The target is ribosome-binding factor A from Planctomycetota, a member of a bacterial protein family that assists maturation of the small ribosomal subunit. The sequence used may represent a single domain.

Target sequence: MPSRRQEKVARIIRESVSDTIMSRLSDPRIKGLVSVTKVDVSPDLRNATVYLSIMADNDKIRNRTFKAIEHADRHIQTVLGQKMTSRYCPHLHFKQDVEYKKTMETLRLIDEAKKEFEEKEGARKELSPEQDGPVTEDHEE

The starting binder, a minibinder of 89 residues: MKEIIKILDFLLKNKEFEYIAEKGLPKESEDKLYMTASADNGDSLRMYLRKEGNNIILYVKLSDGREKEFKGKTVKEAFEKLKEFLESQ

Modelled complex:
């Protein structure tokens, strides 16, 4: 679990990085919807991973946008350093946030399992008029 | 803003957008989910989402400097209002 200090630093990073990315809107390599969805700060506060969600027409544009942000990493790092109150600023590492793809696939699998369960439940009721399984008596106090 | 409207239309039809925006919303009203929409023609929107009670507030800063807020019960509703606003311009 992140500490309160890690959470505070993560919030500062999220806001600073987001603001800096927004100030580069005229860069022709950046296209689509860009958002900072997650920031993980190391326990020693020396490193942070910034996850970027980029929604674009295709993967080529998404990767181009990501690379453009990555190429601005020194500028982003410098601006963050100006906002940090501590003597040292966490070193930033950028990654594309693809966790939503795995989650969307999991939700899809859950929905498919629910449909299969409902189909089996309906078929079971049709073939078996039994309302519930066998009654078990509870002999505990 | 035609190109931005196309981006918004794409987003509103995309289930990934619903997930990212709803799950990325800050728990506390003081926190914001910042977003930037950019088009090839140089059009852009600077935005954030925040919660206000049971409502979602979409703040938008237009390239001409105007600031607008759109309120909805869901992220999708707030973005639909933004799209309607841009279509009326």
């Amino acid at each position: 679990m992140p500490s309160r200090r890690q959470e505070k630093v993560a919030r500062i990073i999220r806001e600073s990085v987001s603001d800096t990315i927004m100030s580069r809107l005229s860069d022709p390599r950046i296209k689509g919807l860009v958002s900072v969805t997650k920031v993980d700060v190391s326990p020693d506060l020396r490193n942070a991973t910034v996850y970027l969600s980029i929604m674009a027409d295709n993967d080529k544009i998404r990767n181009r946008t990501f690379k453009a942000i990555e190429h601005a990493d020194r500028h982003i790092q410098t601006v963050l350093g100006q906002k940090m109150t501590s003597r040292y600023c966490p070193h930033l590492h950028f990654k594309q946030d693809v966790e939503y793809k795995k989650t969307m696939e999991t939700l899809r699998l859950i929905d498919e399992a629910k449909k299969e369960f409902e189909e089996k439940e309906g078929a079971r009721k049709e073939l078996s008029p039994e309302q519930d399984g066998p009654v078990t008596e509870d002999h505990e106090e | 803003m035609k190109e931005i409207i196309k981006i918004l239309d794409f987003l509103l039809k995309n289930k990934e957008f619903e997930y990212i925006a709803e799950k990325g919303l800050p728990k506390e009203s003081e926190d914001k989910l910042y977003m930037t929409a950019s088009a090839d023609n140089g059009d852009s929107l600077r935005m954030y989402l925040r919660k206000e009670g049971n409502n979602i507030i979409l703040y938008v800063k237009l390239s001409d400097g105007r600031e607008k807020e759109f309120k909805g019960k869901t992220v999708k509703e707030a973005f639909e209002k933004l799209k309607e606003f841009l279509e009326s311009q």

The site centers on an exposed strand edge of the target around Leu33 and Val34, with Met55 on a neighboring strand. On one side lie a helix bearing Arg11, Glu15, Ser18, Asp19 and Met22 and a loop bearing Leu25, Lys31 and Gly32. On the other lie Tyr100 and the helix bearing Met104.

In the starting design, the binder's first strand pairs with this edge through backbone hydrogen bonds from Thr36 to target Val34 and from Ser38 to target Gly32. Its first two helices cover target Leu33, Met55, Tyr100 and Met104. Binder Asp31, Asp40 and Arg46 form salt bridges with target Arg11, Lys31 and Asp19, respectively.

All structures, and all gains, losses and neutral effects reported here, are computed estimates rather than measurements. Mutations refer to the binder, and each variant is built on and compared with the incumbent, the best design up to that point.

A39R is a predicted loss for binding. Binder Ala39, at the end of the first strand, only grazes target Lys31, and with arginine in its place the complex can no longer be modelled with confidence. A long, positive side chain beside a lysine could suffer both crowding and repulsion, but there are no reliable new contacts against which to check this.

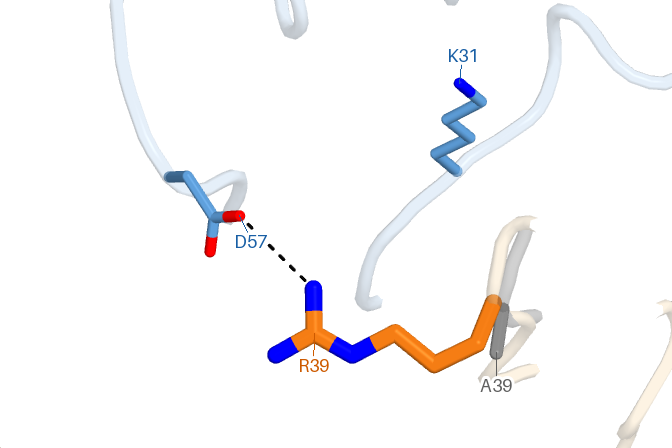
A39R is shown with target Lys31 and Asp57, with the old side chain in gray, the new one in orange and target residues in blue, as in all close-ups. The close-ups each come from a single predicted structure, whose polar contacts are dashed; only those that persist from model to model count as bonds in the text.

Following E16D, the computed affinity for the target is maintained. Binder Glu16, in the second helix, lies against target Tyr100 and Met104, and aspartate keeps both contacts and the negative charge despite being one methylene shorter. Elsewhere, binder Asp31 gains a salt bridge to target Arg14, with no evident net benefit. The full reach of glutamate appears unnecessary, and the starting design remains the incumbent.

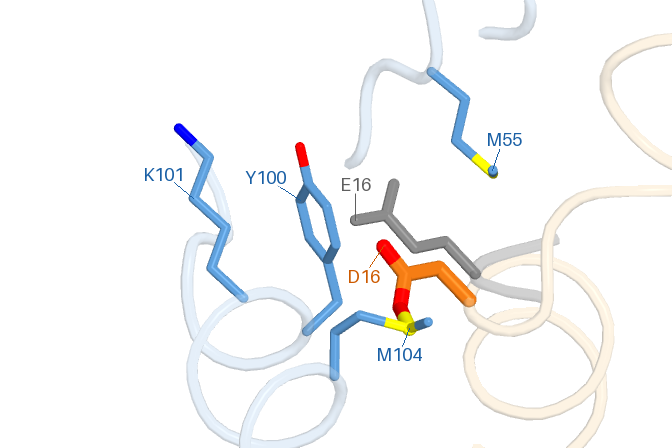
E16D is shown with target Met55, Tyr100, Lys101 and Met104.

The expected effect of L33E+M35L on affinity is detrimental. Both positions lie in the binder's first strand, where Leu33 brushes target Ser35 and Val36, and Met35 rests on target Leu33. The variant has no dependable binding mode. A charge at a formerly nonpolar position could be costly, as could replacing flexible methionine with branched leucine, and the two effects cannot be separated.

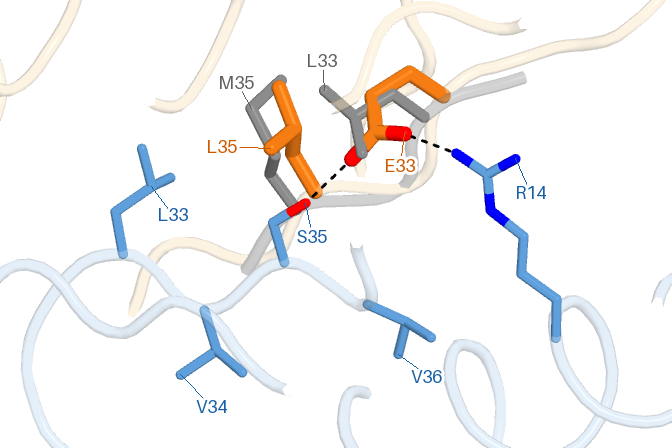
L33E+M35L is shown with target Arg14, Leu33, Val34, Ser35 and Val36.

For Y34N+M35Q, the modelled binding verdict is unfavorable. In the incumbent, binder Tyr34 lies against Glu15 and Ser18 of the target helix, while Met35 meets target Leu33 on the opposite face of the strand. With two polar amides in their place, the binder's position on the target becomes uncertain. Loss of aromatic and nonpolar surface on both faces is a plausible cause, although neither mutation is tested alone.

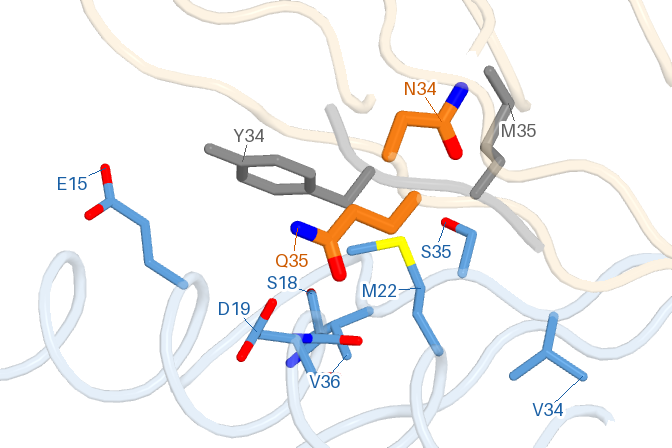
Y34N+M35Q, with the variant superimposed on the earlier design's pose, is shown with target Glu15, Ser18, Asp19, Met22, Val34, Ser35 and Val36.

Versus the incumbent, the E16M variant is predicted to be an equally good binder. Methionine meets target Tyr100 and Met104 just as glutamate does. Binder Asp31 again picks up a salt bridge to target Arg14, while binder Asn14 loses contact with target Met55. The negative charge at position 16 thus seems dispensable, and a flexible nonpolar chain in the same place offers no clear advantage. The mutation is not retained.

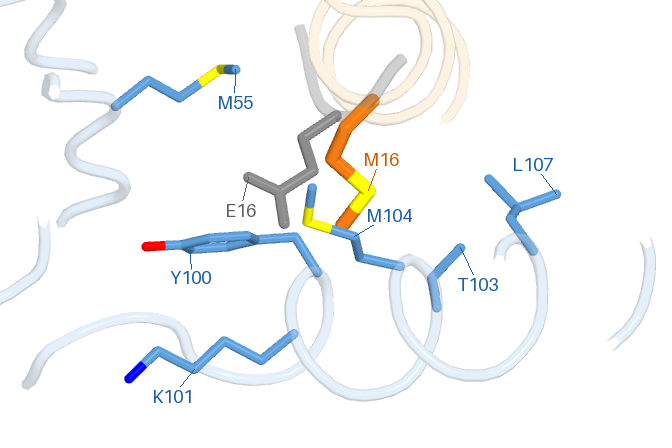
E16M is shown with target Met55, Tyr100, Lys101, Thr103, Met104 and Leu107.

E16R is computed to be a loss for binding. Arginine keeps the contact with target Met104 but gives up the one with Tyr100 and finds no new partner. Since acidic and neutral side chains are both tolerated here, the penalty may come from the bulky, positive guanidinium group, which would sit near target Lys101.

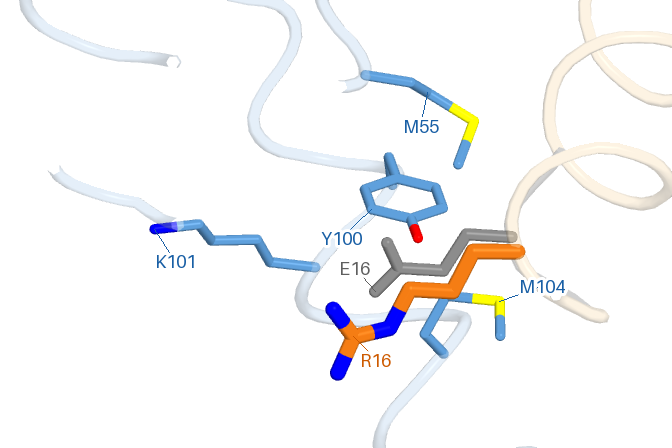
E16R is shown with target Met55, Tyr100, Lys101 and Met104.

With A39I, the predicted affinity decreases relative to the incumbent. The light contact between binder Ala39 and target Lys31 gives way to a complex that cannot be confidently placed, as with arginine. Isoleucine is uncharged, so repulsion cannot account for both results. A simpler inference is that the end of this strand has little room for a large side chain.

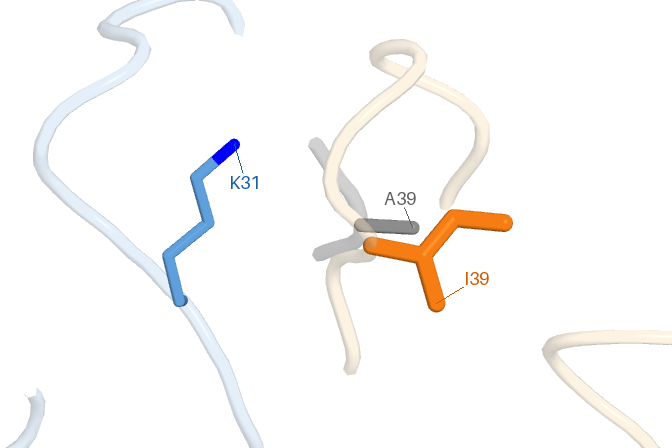
A39I is shown with target Lys31.

No effect on affinity is expected from F17Y. Binder Phe17, in the second helix, sits on target Leu33 and Met55, whereas tyrosine, with its added hydroxyl, makes no persistent contact with the target. The surrounding contacts rearrange. Binder Ile7 reaches target Gly32, and Glu16 gains contact with target Met55 and a hydrogen bond to Tyr100. Binder Leu11, Asn14 and Ile20 lose their contacts with target Leu33, Met55 and Tyr100, respectively. These changes may offset one another, and Phe17 stays.

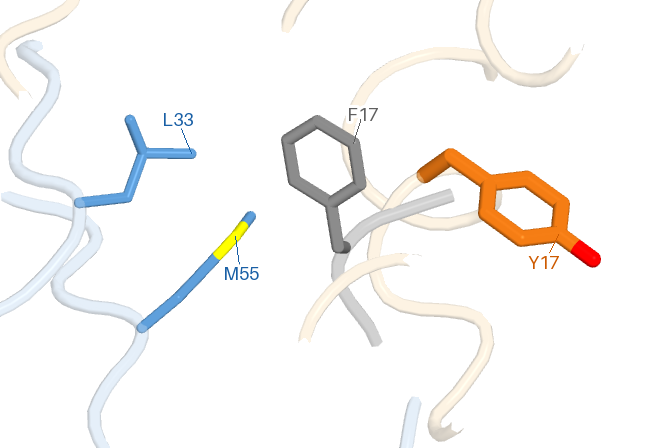
F17Y is shown with target Leu33 and Met55.

For A37I, the predicted binding verdict is favorable. Binder Ala37 lies between the two residues that hydrogen-bond to the target strand, yet it scarcely reaches target Gly32 and Leu33. Isoleucine packs against Leu33, and binder Phe10 and Glu16 both gain contact with target Met55. A β-branched, nonpolar side chain suits a strand and probably fills space that alanine leaves empty over the leucine. The A37I variant becomes the incumbent.

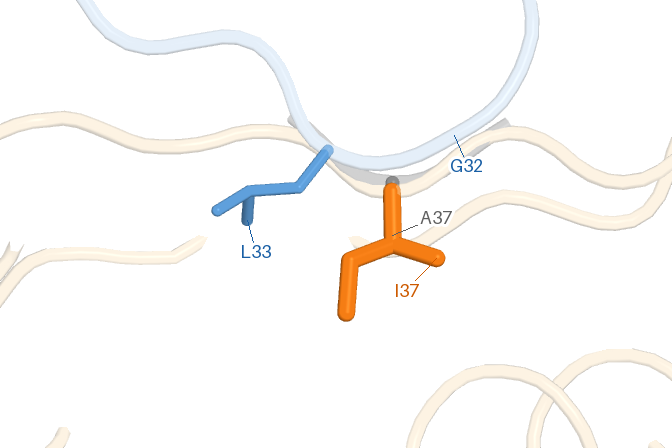
A37I is shown with target Gly32 and Leu33.

Versus the incumbent, the K32E variant is predicted to be the weaker binder. Binder Lys32, in the loop before the first strand, makes only marginal contact with target Arg14, and the same is true of glutamate. The charge reversal might seem suited to a nearby arginine, but no salt bridge forms. The contacts do not explain the decline.

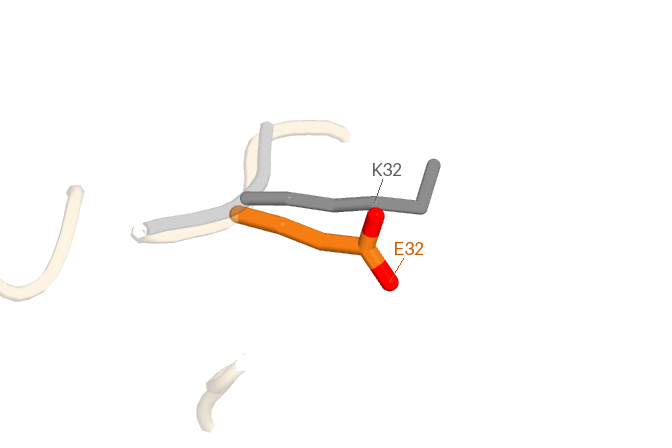
K32E is shown alone, as no target residue lies close enough to be drawn.

G24A+T36S is a large predicted gain for binding. Binder Gly24, in the second helix, has no lasting target contact, whereas alanine reaches target Thr37. In the first strand, serine at position 36 keeps the backbone hydrogen bond to target Val34 and the contact with Leu25, but loses threonine's contact with Met22. Binder Ser38 gains contact with target Lys31, while Phe10 and Asp40 no longer pack against target Met55 and Lys31, respectively. Alanine may stabilize the helix while adding a small contact, and serine may let the paired strands settle more comfortably. The gain cannot be assigned to either alone, and both join A37I in the incumbent.

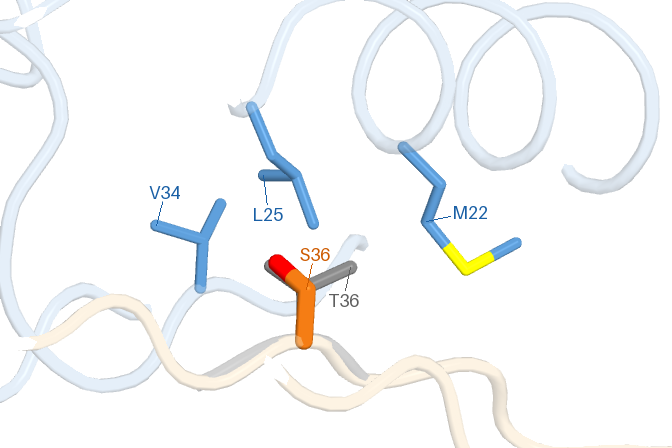
T36S, from the G24A+T36S variant, is shown with target Met22, Leu25 and Val34.

Following L11A, the modelled affinity is maintained. Binder Leu11, in the first helix, covers target Leu33 and Met55, whereas alanine only skims Leu33. Binder Phe10 moves onto target Met55 and Ile20 gains contact with target Thr37, although Ser38 loses its packing against target Lys31. Neighboring nonpolar residues appear able to compensate for the smaller side chain. With no advantage to the change, Leu11 is kept.

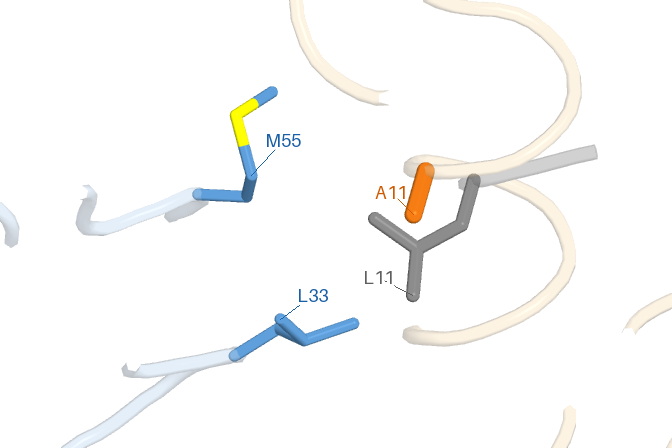
L11A is shown with target Leu33 and Met55.

The expected effect of S38V on affinity is strongly detrimental. Binder Ser38 lies against target Lys31 and makes a backbone hydrogen bond to Gly32. Valine keeps that bond but contacts target Leu25 and Ile30 instead of Lys31, and binder Ser44, on the second strand, loses contact with Leu25. The new nonpolar contacts look attractive in isolation, but a branched side chain may wedge against the target loop and disturb the fit of the neighboring strand.

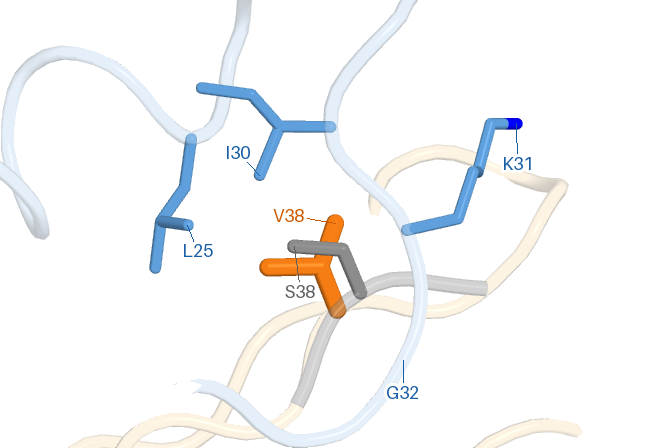
S38V is shown with target Leu25, Ile30, Lys31 and Gly32.

For S38W+A39D, the computed binding verdict is unfavorable. Tryptophan retains the backbone bond to target Gly32 and spreads across target Ile21, Leu25, Ile30, Lys31 and Val34. Aspartate loses the backbone hydrogen bond that Ala39 makes to target Lys31 in the incumbent, and only grazes Ile30. Binder Asp40 regains its packing against Lys31, but Ser36 and Ser44 both lose target Leu25. Either mutation could be responsible. The decline is smaller than for S38V, so bulk at position 38 alone does not set the size of the penalty.

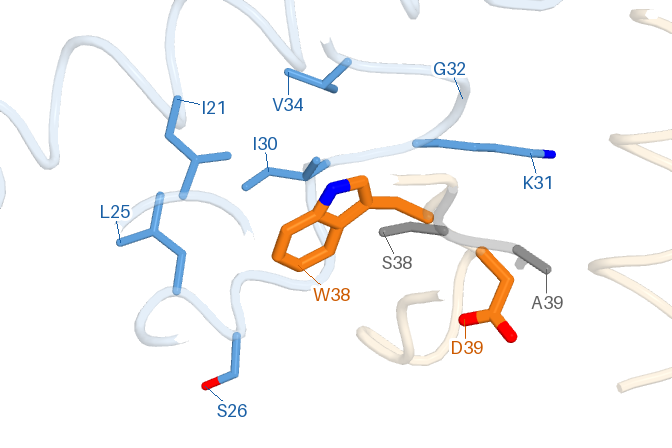
S38W+A39D is shown with target Ile21, Leu25, Ser26, Ile30, Lys31, Gly32 and Val34.

Versus the incumbent, the I20V variant is expected to be the weaker binder. Binder Ile20, in the second helix, spans target Ser53, Met55 and Tyr100, and valine, one carbon smaller, no longer reaches Ser53. Also lost are binder Phe17's contact with target Met55, Tyr19's hydrogen bond to target Thr103 and Asp31's salt bridge to target Arg11. New contacts from binder Phe10, Ser36 and Asp40 to target Ala56, Met22 and Lys31 apparently do not compensate. Isoleucine's extra length may help seat the helix.

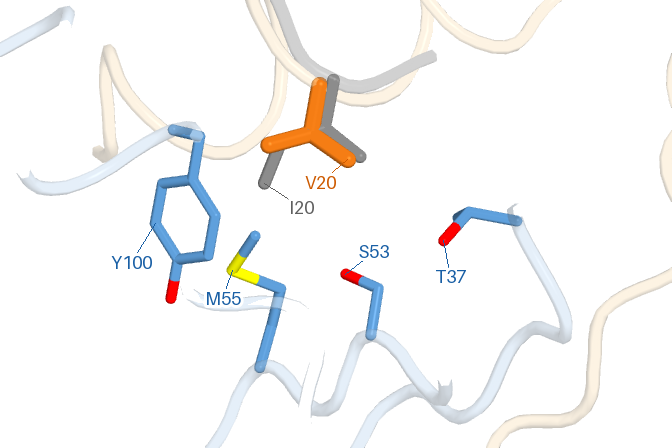
I20V is shown with target Thr37, Ser53, Met55 and Tyr100.

E16V is a predicted gain for binding. In the incumbent, binder Glu16 touches only target Tyr100, whereas valine rests on Met55. Binder Phe10 now packs against target Met104, Leu107 and Arg108. In exchange, binder Leu11 and Phe17 leave target Met55, and Tyr19 loses its hydrogen bond to target Thr103. A compact, nonpolar side chain may fit Met55 in a way that lets the first helix engage the target helix. Because methionine is neutral at this position, hydrophobicity alone is an unlikely explanation, although that comparison involves an earlier incumbent. E16V is carried forward.

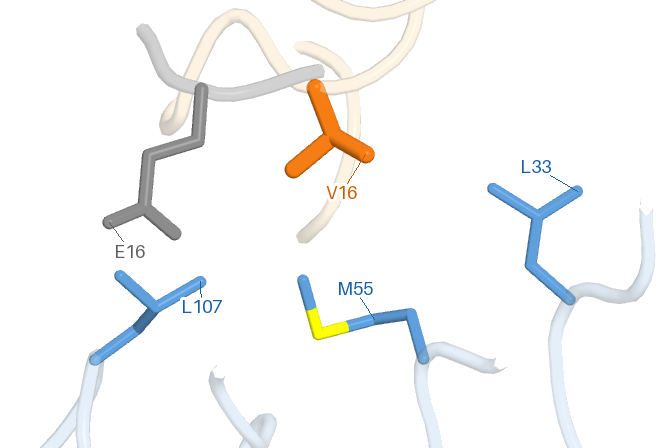
E16V, with the old binder superimposed on the new pose, is shown with target Leu33, Met55 and Leu107.

The best design overall carries E16V+G24A+T36S+A37I. Its interface is modelled with confidence, and it is predicted to bind far better than the starting design.

Final sequence: MKEIIKILDFLLKNKVFEYIAEKALPKESEDKLYMSISADNGDSLRMYLRKEGNNIILYVKLSDGREKEFKGKTVKEAFEKLKEFLESQ

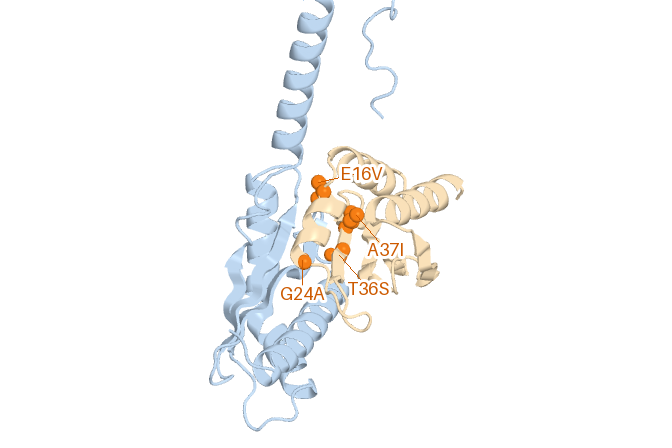
The whole final complex is shown with the target in pale blue, the binder in pale orange and the side chains that differ from the start as orange spheres.

For this target, the predictions favor a binder strand that pairs with target Gly32 and Val34 through the backbone at positions 36 and 38. On one face, target Leu33 is covered by the binder's nonpolar Met35 and Ile37, assisted by Leu11 and Phe17, which each tolerate the substitution tried. On the other, binder Tyr34 lies along the target helix, and small serines at 36, 38 and 44 fit beside target Leu25 and Lys31. Salt bridges from binder Asp31 to target Arg11 and from binder Arg46 to target Asp19 flank this region.

In the binder's helices, the favored arrangement has compact Val16 on target Met55, Ile20 alongside Tyr19 on target Tyr100, and Phe10 against target Met104, Leu107 and Arg108. Ala24 on target Thr37 is supported only in combination with Ser36.

The predictions disfavor enlarging binder Ser38 or Ala39, shortening Ile20, and placing arginine at 16 or glutamate at 32. They also disfavor the paired replacements of Met35 with Leu33 or Tyr34. Added nonpolar surface appears useful where it fills a gap, as at position 37, but not where it crowds the target loop.